The target is a type II toxin-antitoxin system RelE/ParE family toxin.

Target sequence: MLSGEVERWYAGLSESELAQADQALDRLTAEGITLGMPHNRYLSEKLWELRFRCGQVNQRITYTADPDRQLVTLTTFRKQRQNERNEITRARKALRRHQTKKG

Starting nanobody, numbered sequentially along the chain: EVQLLESGGGEVQPGGSLRLSCAASGFTFSDYEMSWYRQAPGKQREWVSTIYEGGLTLYAESVKGRFTISRDNAKNTLYLQMSSLRAEDTAVYYCAAVHDDEITGELSNYWGQGTLVTVKP

In silico complex, binder last:
Amino acid sequence: MLSGEVERWYAGLSESELAQADQALDRLTAEGITLGMPHNRYLSEKLWELRFRCGQVNQRITYTADPDRQLVTLTTFRKQRQNERNEITRARKALRRHQTKKG
Amino acid sequence: EVQLLESGGGEVQPGGSLRLSCAASGFTFSDYEMSWYRQAPGKQREWVSTIYEGGLTLYAESVKGRFTISRDNAKNTLYLQMSSLRAEDTAVYYCAAVHDDEITGELSNYWGQGTLVTVKP
Repeated sequence: MLSGEVERWYAGLSESELAQADQALDRLTAEGITLGMPHNRYLSEKLWELRFRCGQVNQRITYTADPDRQLVTLTTFRKQRQNERNEITRARKALRRHQTKKG
Repeated sequence: EVQLLESGGGEVQPGGSLRLSCAASGFTFSDYEMSWYRQAPGKQREWVSTIYEGGLTLYAESVKGRFTISRDNAKNTLYLQMSSLRAEDTAVYYCAAVHDDEITGELSNYWGQGTLVTVKP
């Protein structure tokens, strides 16, 4: 399920970028929480990031799993050597907001 | 040829400490994200900790506060300092390396052979 930030990013993709994003999201949808390294990485026990190439950038999408095993996307960003701390913080904040809405 | 070689495993009593090492060769160590995973008998491999190329560290909740991941880029070595060990920490511990090629976007990953940690009851 795409939501908020990720949906807006997805809507702006070129045709070739869309194909790459769809391949990555299809892999995630097919494997769910069993998707493994190198395509996913743990950020915490309920927070993962999906890794893939999109156009000329190394893209990340962070996600969680709801109790019904439904995957929920949270944030997306371009990988940079110095941005991982800030992006992990953003993803954790997005996760807390999502969890607060679910109760 | 890429190699990851873990060492430092052994037997220890509950509450004890061990330091695991992972010697790396065959790639530019400072460019890689490094992780520890572990696998207890009969269980799936589980994530323990990650250290990014820039030094940021992440820990699974079950080990936070007891384990410390570190790297020495000059020695091409990853470490896991384990303290306050418990019986549930008994597992084979694996070193893993992951890299995103900045030009091609190709994802590469490598695994070590593992080192056994046994926490005696």

Every structure and outcome described here is a computed view of the interface, and none is a laboratory measurement.

Step 1 pairs L58N with L107V. The binder's Leu58, in CDR2, rests against target Leu43 and Ile88, while its Leu107, in CDR3, lies against target Pro38 and His39. If these edits are engineered into the binder, the target is predicted to find it a far looser partner. The variant has no reliable pose, and the starting design remains the incumbent. Lost hydrophobic contact is a plausible cause, since one leucine becomes polar and the other shorter, but the two effects cannot be separated.

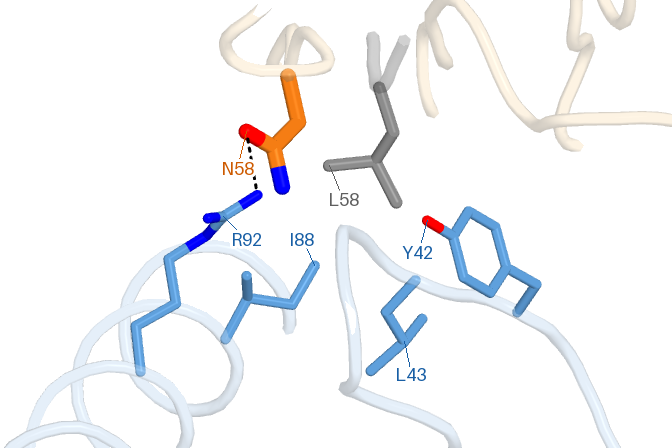
The L58N edit, with the old side chain in gray, the new one in orange, and target Tyr42, Leu43, Ile88 and Arg92 in blue. The close-ups each come from a single predicted structure, whose polar contacts are dashed; the text follows the consensus of the predictions, so the two can differ.

Step 2, E53Y, replaces a CDR2 glutamate that forms a salt bridge with Lys79 in a target loop. If this edit is made, predicted binding goes down sharply. The binder can no longer be placed with confidence. A neutral, bulky ring probably cannot stand in for a carboxylate beside the lysine, and Glu53 stays.

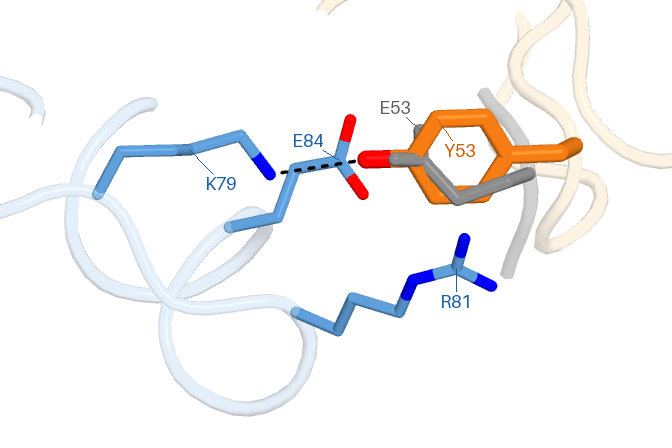
The E53Y edit with target Lys79, Arg81 and Glu84.

Step 3, N109Q, lengthens a CDR3 amide that sits against target Pro38. The N109Q variant is predicted to bind about as well as the incumbent. Gln109 contacts target Met37 and Pro38 and hydrogen-bonds to the Met37 backbone, while binder Trp47 gains contact with target Leu43. These additions bring no evident benefit, perhaps because a longer side chain costs more to hold in place, and the edit is not kept.

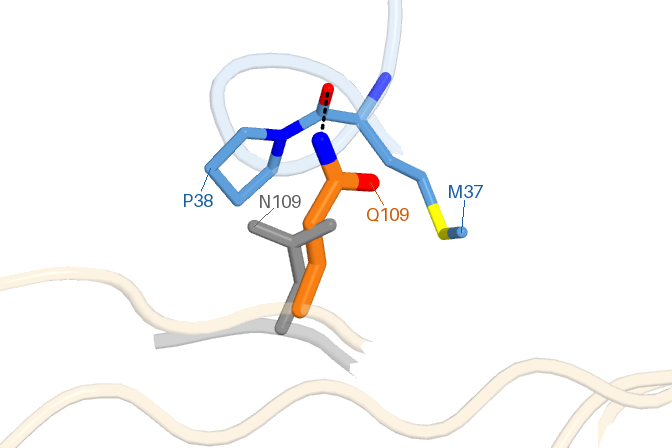
The N109Q edit with target Met37 and Pro38.

Step 4, D101G, removes the side chain of a CDR3 residue whose backbone hydrogen-bonds to target Asn58. After D101G, the binder is expected to bind far more loosely, and no dependable pose emerges. Glycine could in principle make the same bond, so the cause may be added loop flexibility or the loss of negative charge near a basic surface. Asp101 is retained.

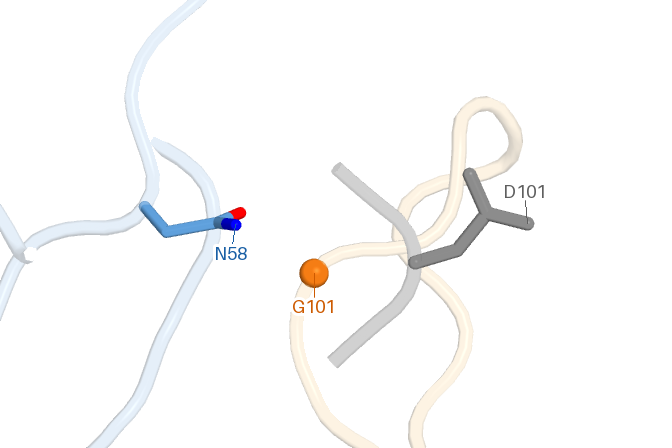
The D101G edit with target Asn58.

Step 5 makes two CDR1 edits, D31Y and E33W. Asp31 has no consistent partner on the target, whereas Glu33 forms salt bridges with target strand residues Arg41 and Arg51. With both edits, the modelled binder appears to bind much less tightly. Its position is uncertain, and the pair is dropped. Replacing a charge partner of two arginines with a large indole is the likelier cause, although D31Y may contribute.

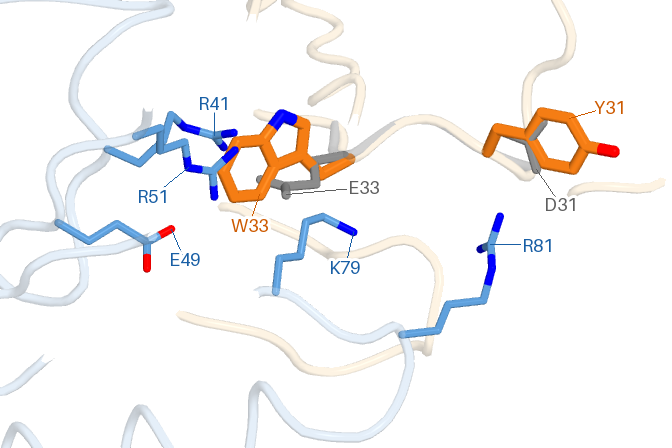
The E33W and D31Y edits, laid onto the earlier design's pose, with target Arg41, Glu49, Arg51, Lys79 and Arg81.

Step 6, G54Y, adds an aromatic ring at a CDR2 position that makes no lasting target contact. If G54Y is built into the binder, the target is expected to find it a looser partner. No trustworthy pose is available to explain why. The loop may need the small size or backbone freedom of glycine, which is retained.

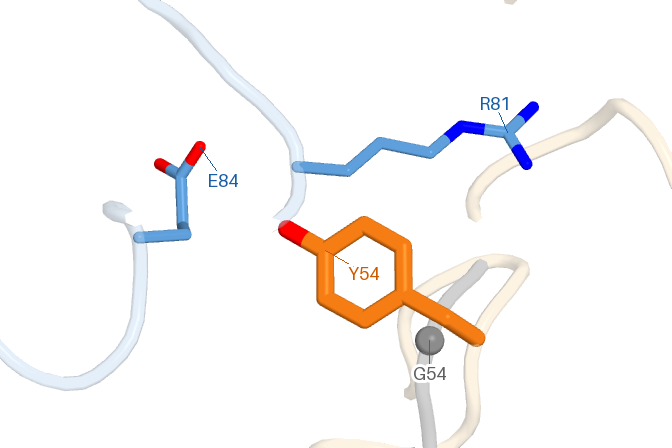
The G54Y edit with target Arg81 and Glu84.

Step 7, T104D, alters a CDR3 threonine that only grazes target Arg53. If this edit is made, computed binding falls steeply. The variant finds no well-defined placement and is set aside. An acid near an arginine might seem attractive, and the slight original contact does not explain the loss. One possibility is that another carboxylate, close to binder Asp100, Asp101 and Glu102, distorts the loop.

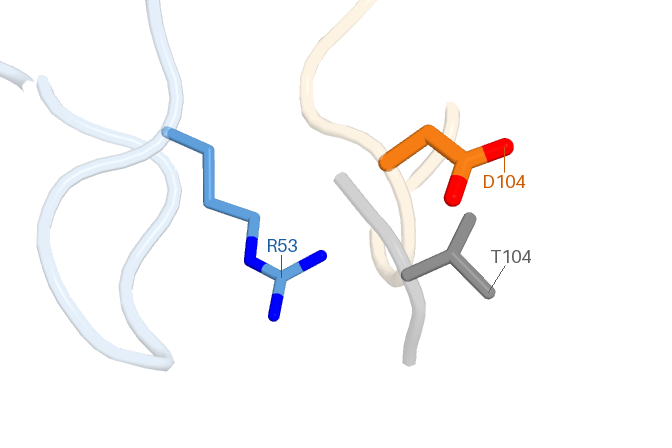
The T104D edit with target Arg53.

Step 8 combines S30N and E102D. Ser30, in CDR1, has no regular target contact, and Glu102, in CDR3, brushes target Arg53, Asn58 and Arg81. The double variant probably binds about equally well, according to the prediction. Asn30 remains unengaged, Asp102 lightly touches target Arg53, Asn58 and Lys79, and binder Trp47 picks up target Leu43. Keeping the charge at a loosely engaged position seems sufficient in this setting, and the incumbent is unchanged.

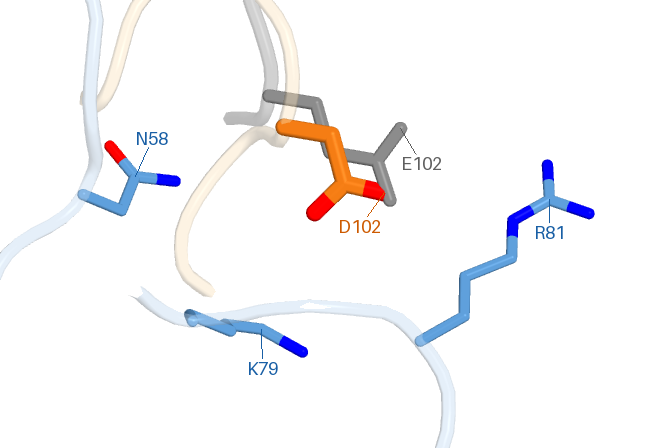
The E102D edit with target Asn58, Lys79 and Arg81.

Step 9 combines Y52S and V98Y. Tyr52, in CDR2, leans on target helix residues Glu84 and Ile88, and Val98, in CDR3, meets target Met37 and Arg41. After these edits, the binder is predicted to bind more tightly. Ser52 hydrogen-bonds to target Glu84, while Tyr98 lies against target Met37, Pro38 and Arg51. A small hydroxyl may suit the glutamate, and an aromatic ring may cover the methionine and proline more fully than valine does. Neither edit can be credited alone, and both pass into the new incumbent.

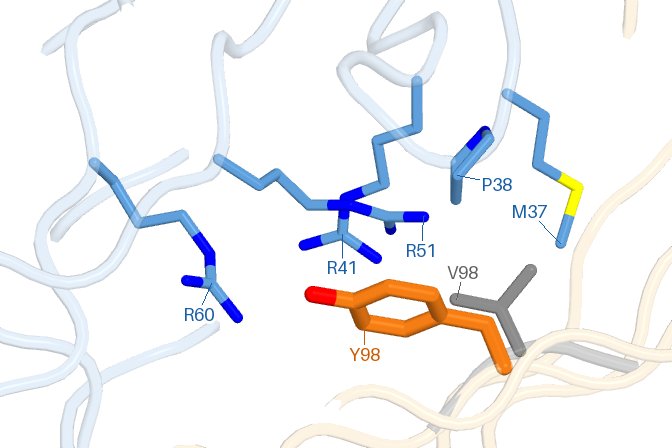
The V98Y edit with target Met37, Pro38, Arg41, Arg51 and Arg60.

Step 10 makes E102D alone, in an incumbent whose Glu102 now hydrogen-bonds through its backbone to target Arg53. With E102D, the binder appears in the prediction to hold the target less tightly. Asp102 keeps that bond and adds one to target Asn58, so the contacts do not account for the decline. The contrast with step 8 suggests that glutamate's reach matters more in the present background, although S30N also differs between the two. The edit is not adopted.

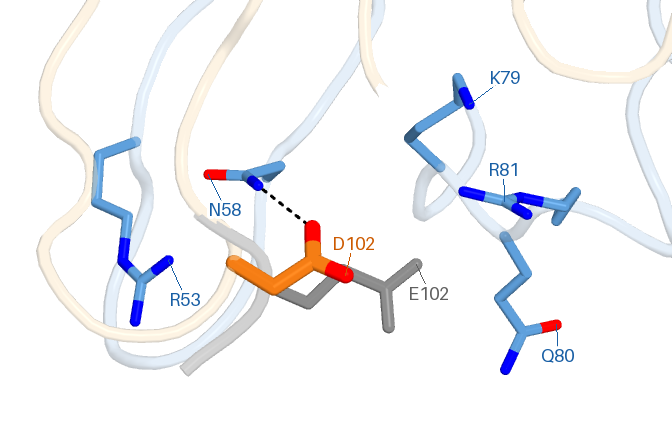
The E102D edit with target Arg53, Asn58, Lys79, Gln80 and Arg81.

Step 11, E102G, strips the side chain from the same residue, whose main chain bonds to target Arg53. If E102G is introduced, the target is predicted to find the binder a much looser partner. The backbone bond survives, and binder Glu53 gains contact with target Arg81, so the contacts again offer no explanation. Aspartate sacrifices only length, whereas glycine also gives up charge and loop restraint, which could underlie the larger loss. Glu102 stays.

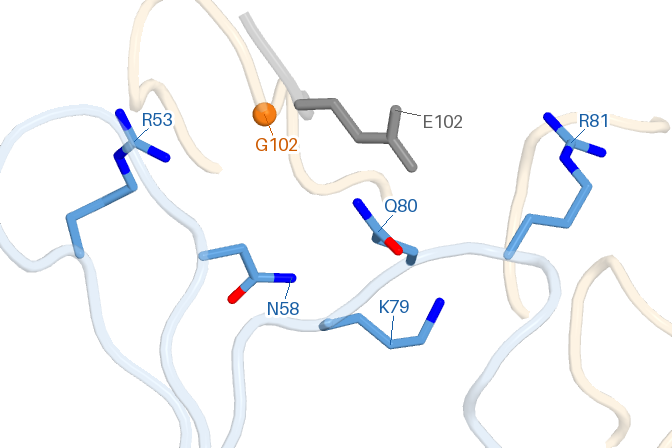
The E102G edit with target Arg53, Asn58, Lys79, Gln80 and Arg81.

Step 12, L56I, changes a CDR2 leucine that lies along target helix residues Glu84, Arg85 and Ile88. If this edit is made, predicted binding goes up. Ile56 touches the same residues, so any advantage is presumably one of fit, with the more restricted, beta-branched side chain seating better on the helix. L56I joins the incumbent.

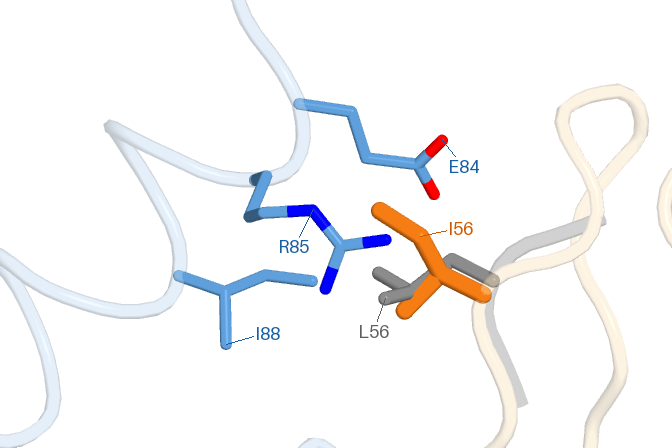
The L56I edit with target Glu84, Arg85 and Ile88.

Step 13 pairs E33Q with D100E. Binder Glu33 bridges target Arg41 and Arg51, while Asp100, in CDR3, forms a salt bridge with target Arg60 and both touches and hydrogen-bonds to target Asn58. The resulting variant is expected to bind far worse. It has no credible pose and is discarded. Both edits look conservative, but one removes a charge and the other displaces one, and either could disrupt pairing with the arginines.

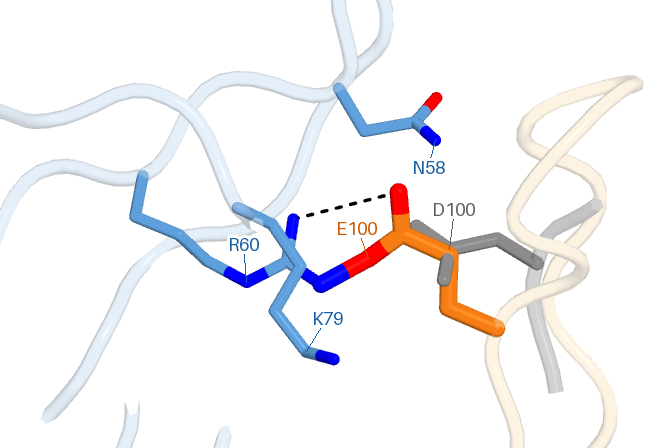
The D100E edit with target Asn58, Arg60 and Lys79.

Step 14 combines G54H and A97R. Binder Gly54 now has a marginal contact with target Glu84, and Ala97, in CDR3, just reaches target Met37. After these edits, the binder is computed to bind much more loosely, and its placement is unresolved. Bulk at position 54 may be unwelcome, as in step 6, and Arg97 may crowd the base of CDR3 or repel the basic target surface. Their shares are unknown, and neither is kept.

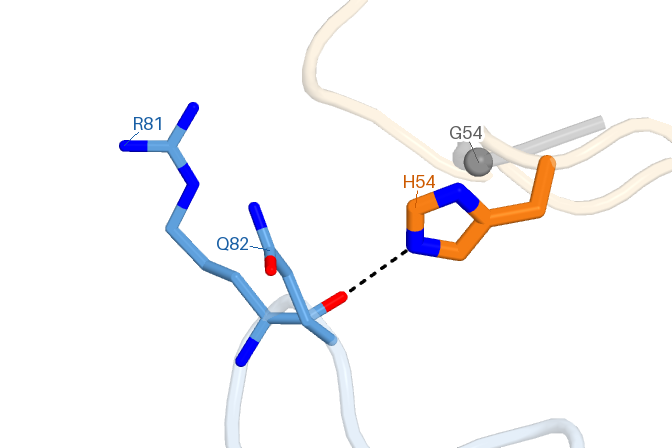
The G54H edit with target Arg81 and Gln82.

Step 15, L107I, exchanges the CDR3 leucine resting on target Pro38 for its isomer. With L107I, the modelled binder appears to bind more tightly. Ile107 still rests on the proline, and a backbone hydrogen bond from binder Glu61 to target Glu45 is lost, so no new contact explains the gain. Isoleucine may fit the proline ring better while preserving the bulk of leucine. The smaller valine of step 1 came with L58N and gives no clean comparison. L107I is carried forward.

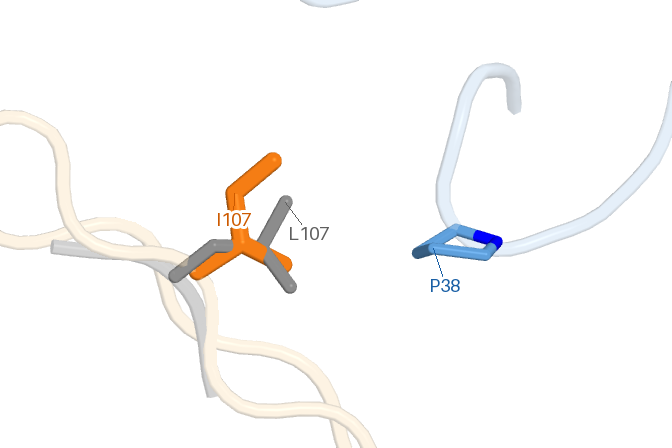
The L107I edit with target Pro38.

Step 16 pairs T50V with Y98P. Thr50, in CDR2, skims target Arg41, and binder Tyr98 covers target Met37, Pro38 and Arg51. If both edits are engineered in, the target is expected to find the binder a far looser partner. No reliable complex is obtained, and the incumbent stands. Proline removes the aromatic surface and constrains the CDR3 backbone, which could explain the loss, but removal of the Thr50 hydroxyl may also matter.

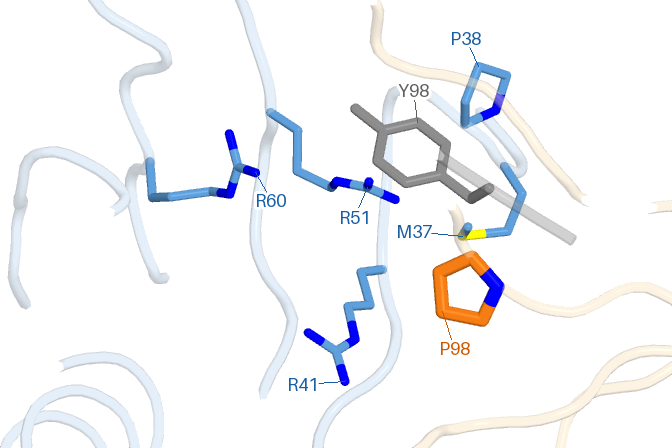
The Y98P edit with target Met37, Pro38, Arg41, Arg51 and Arg60.

The best design of the series carries Y52S, L56I, V98Y and L107I. Its interface is modelled with confidence, and its predicted binding is far better than that of the starting nanobody.

Final sequence: EVQLLESGGGEVQPGGSLRLSCAASGFTFSDYEMSWYRQAPGKQREWVSTISEGGITLYAESVKGRFTISRDNAKNTLYLQMSSLRAEDTAVYYCAAYHDDEITGEISNYWGQGTLVTVKP

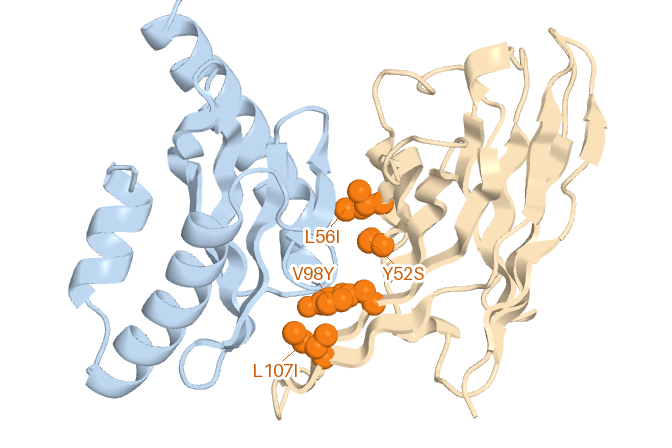
The whole final complex, with the target in pale blue, the binder in pale orange and the side chains that differ from the start as orange spheres.

The predictions favor a binder that meets this target's basic residues with well-placed acids: Glu33 for target Arg41 and Arg51, Glu53 for target Lys79, and Asp100 for target Arg60. They also favor a CDR3 whose backbone bonds to target strand residues, through Asp101 to Asn58 and through Glu102 and Ile103 to Arg53.

Nonpolar contact complements these charges. The target loop at Met37 and Pro38 is covered by binder Tyr37, Ala96, Tyr98, Ile107, Asn109 and Trp111. Binder Trp47 and Leu58 lie against target residues Tyr42 to Ser44, and binder Ile56 sits on the target helix, where Ser52 offers a hydroxyl to target Glu84. Isoleucine is preferred to leucine at binder positions 56 and 107, while Ser52 and Tyr98 are supported only as a pair.

The predictions disfavor variants that remove or shift the salt-bridging acids, put glycine at binder position 101 or 102, add bulk at 54 or place aspartate at 104. Asn58, Arg97 and Pro98 in the binder are also suspect, although each appears only alongside another edit. An extra hydrogen bond, as with Gln109 or Asp102, is not by itself a sign of tighter predicted binding.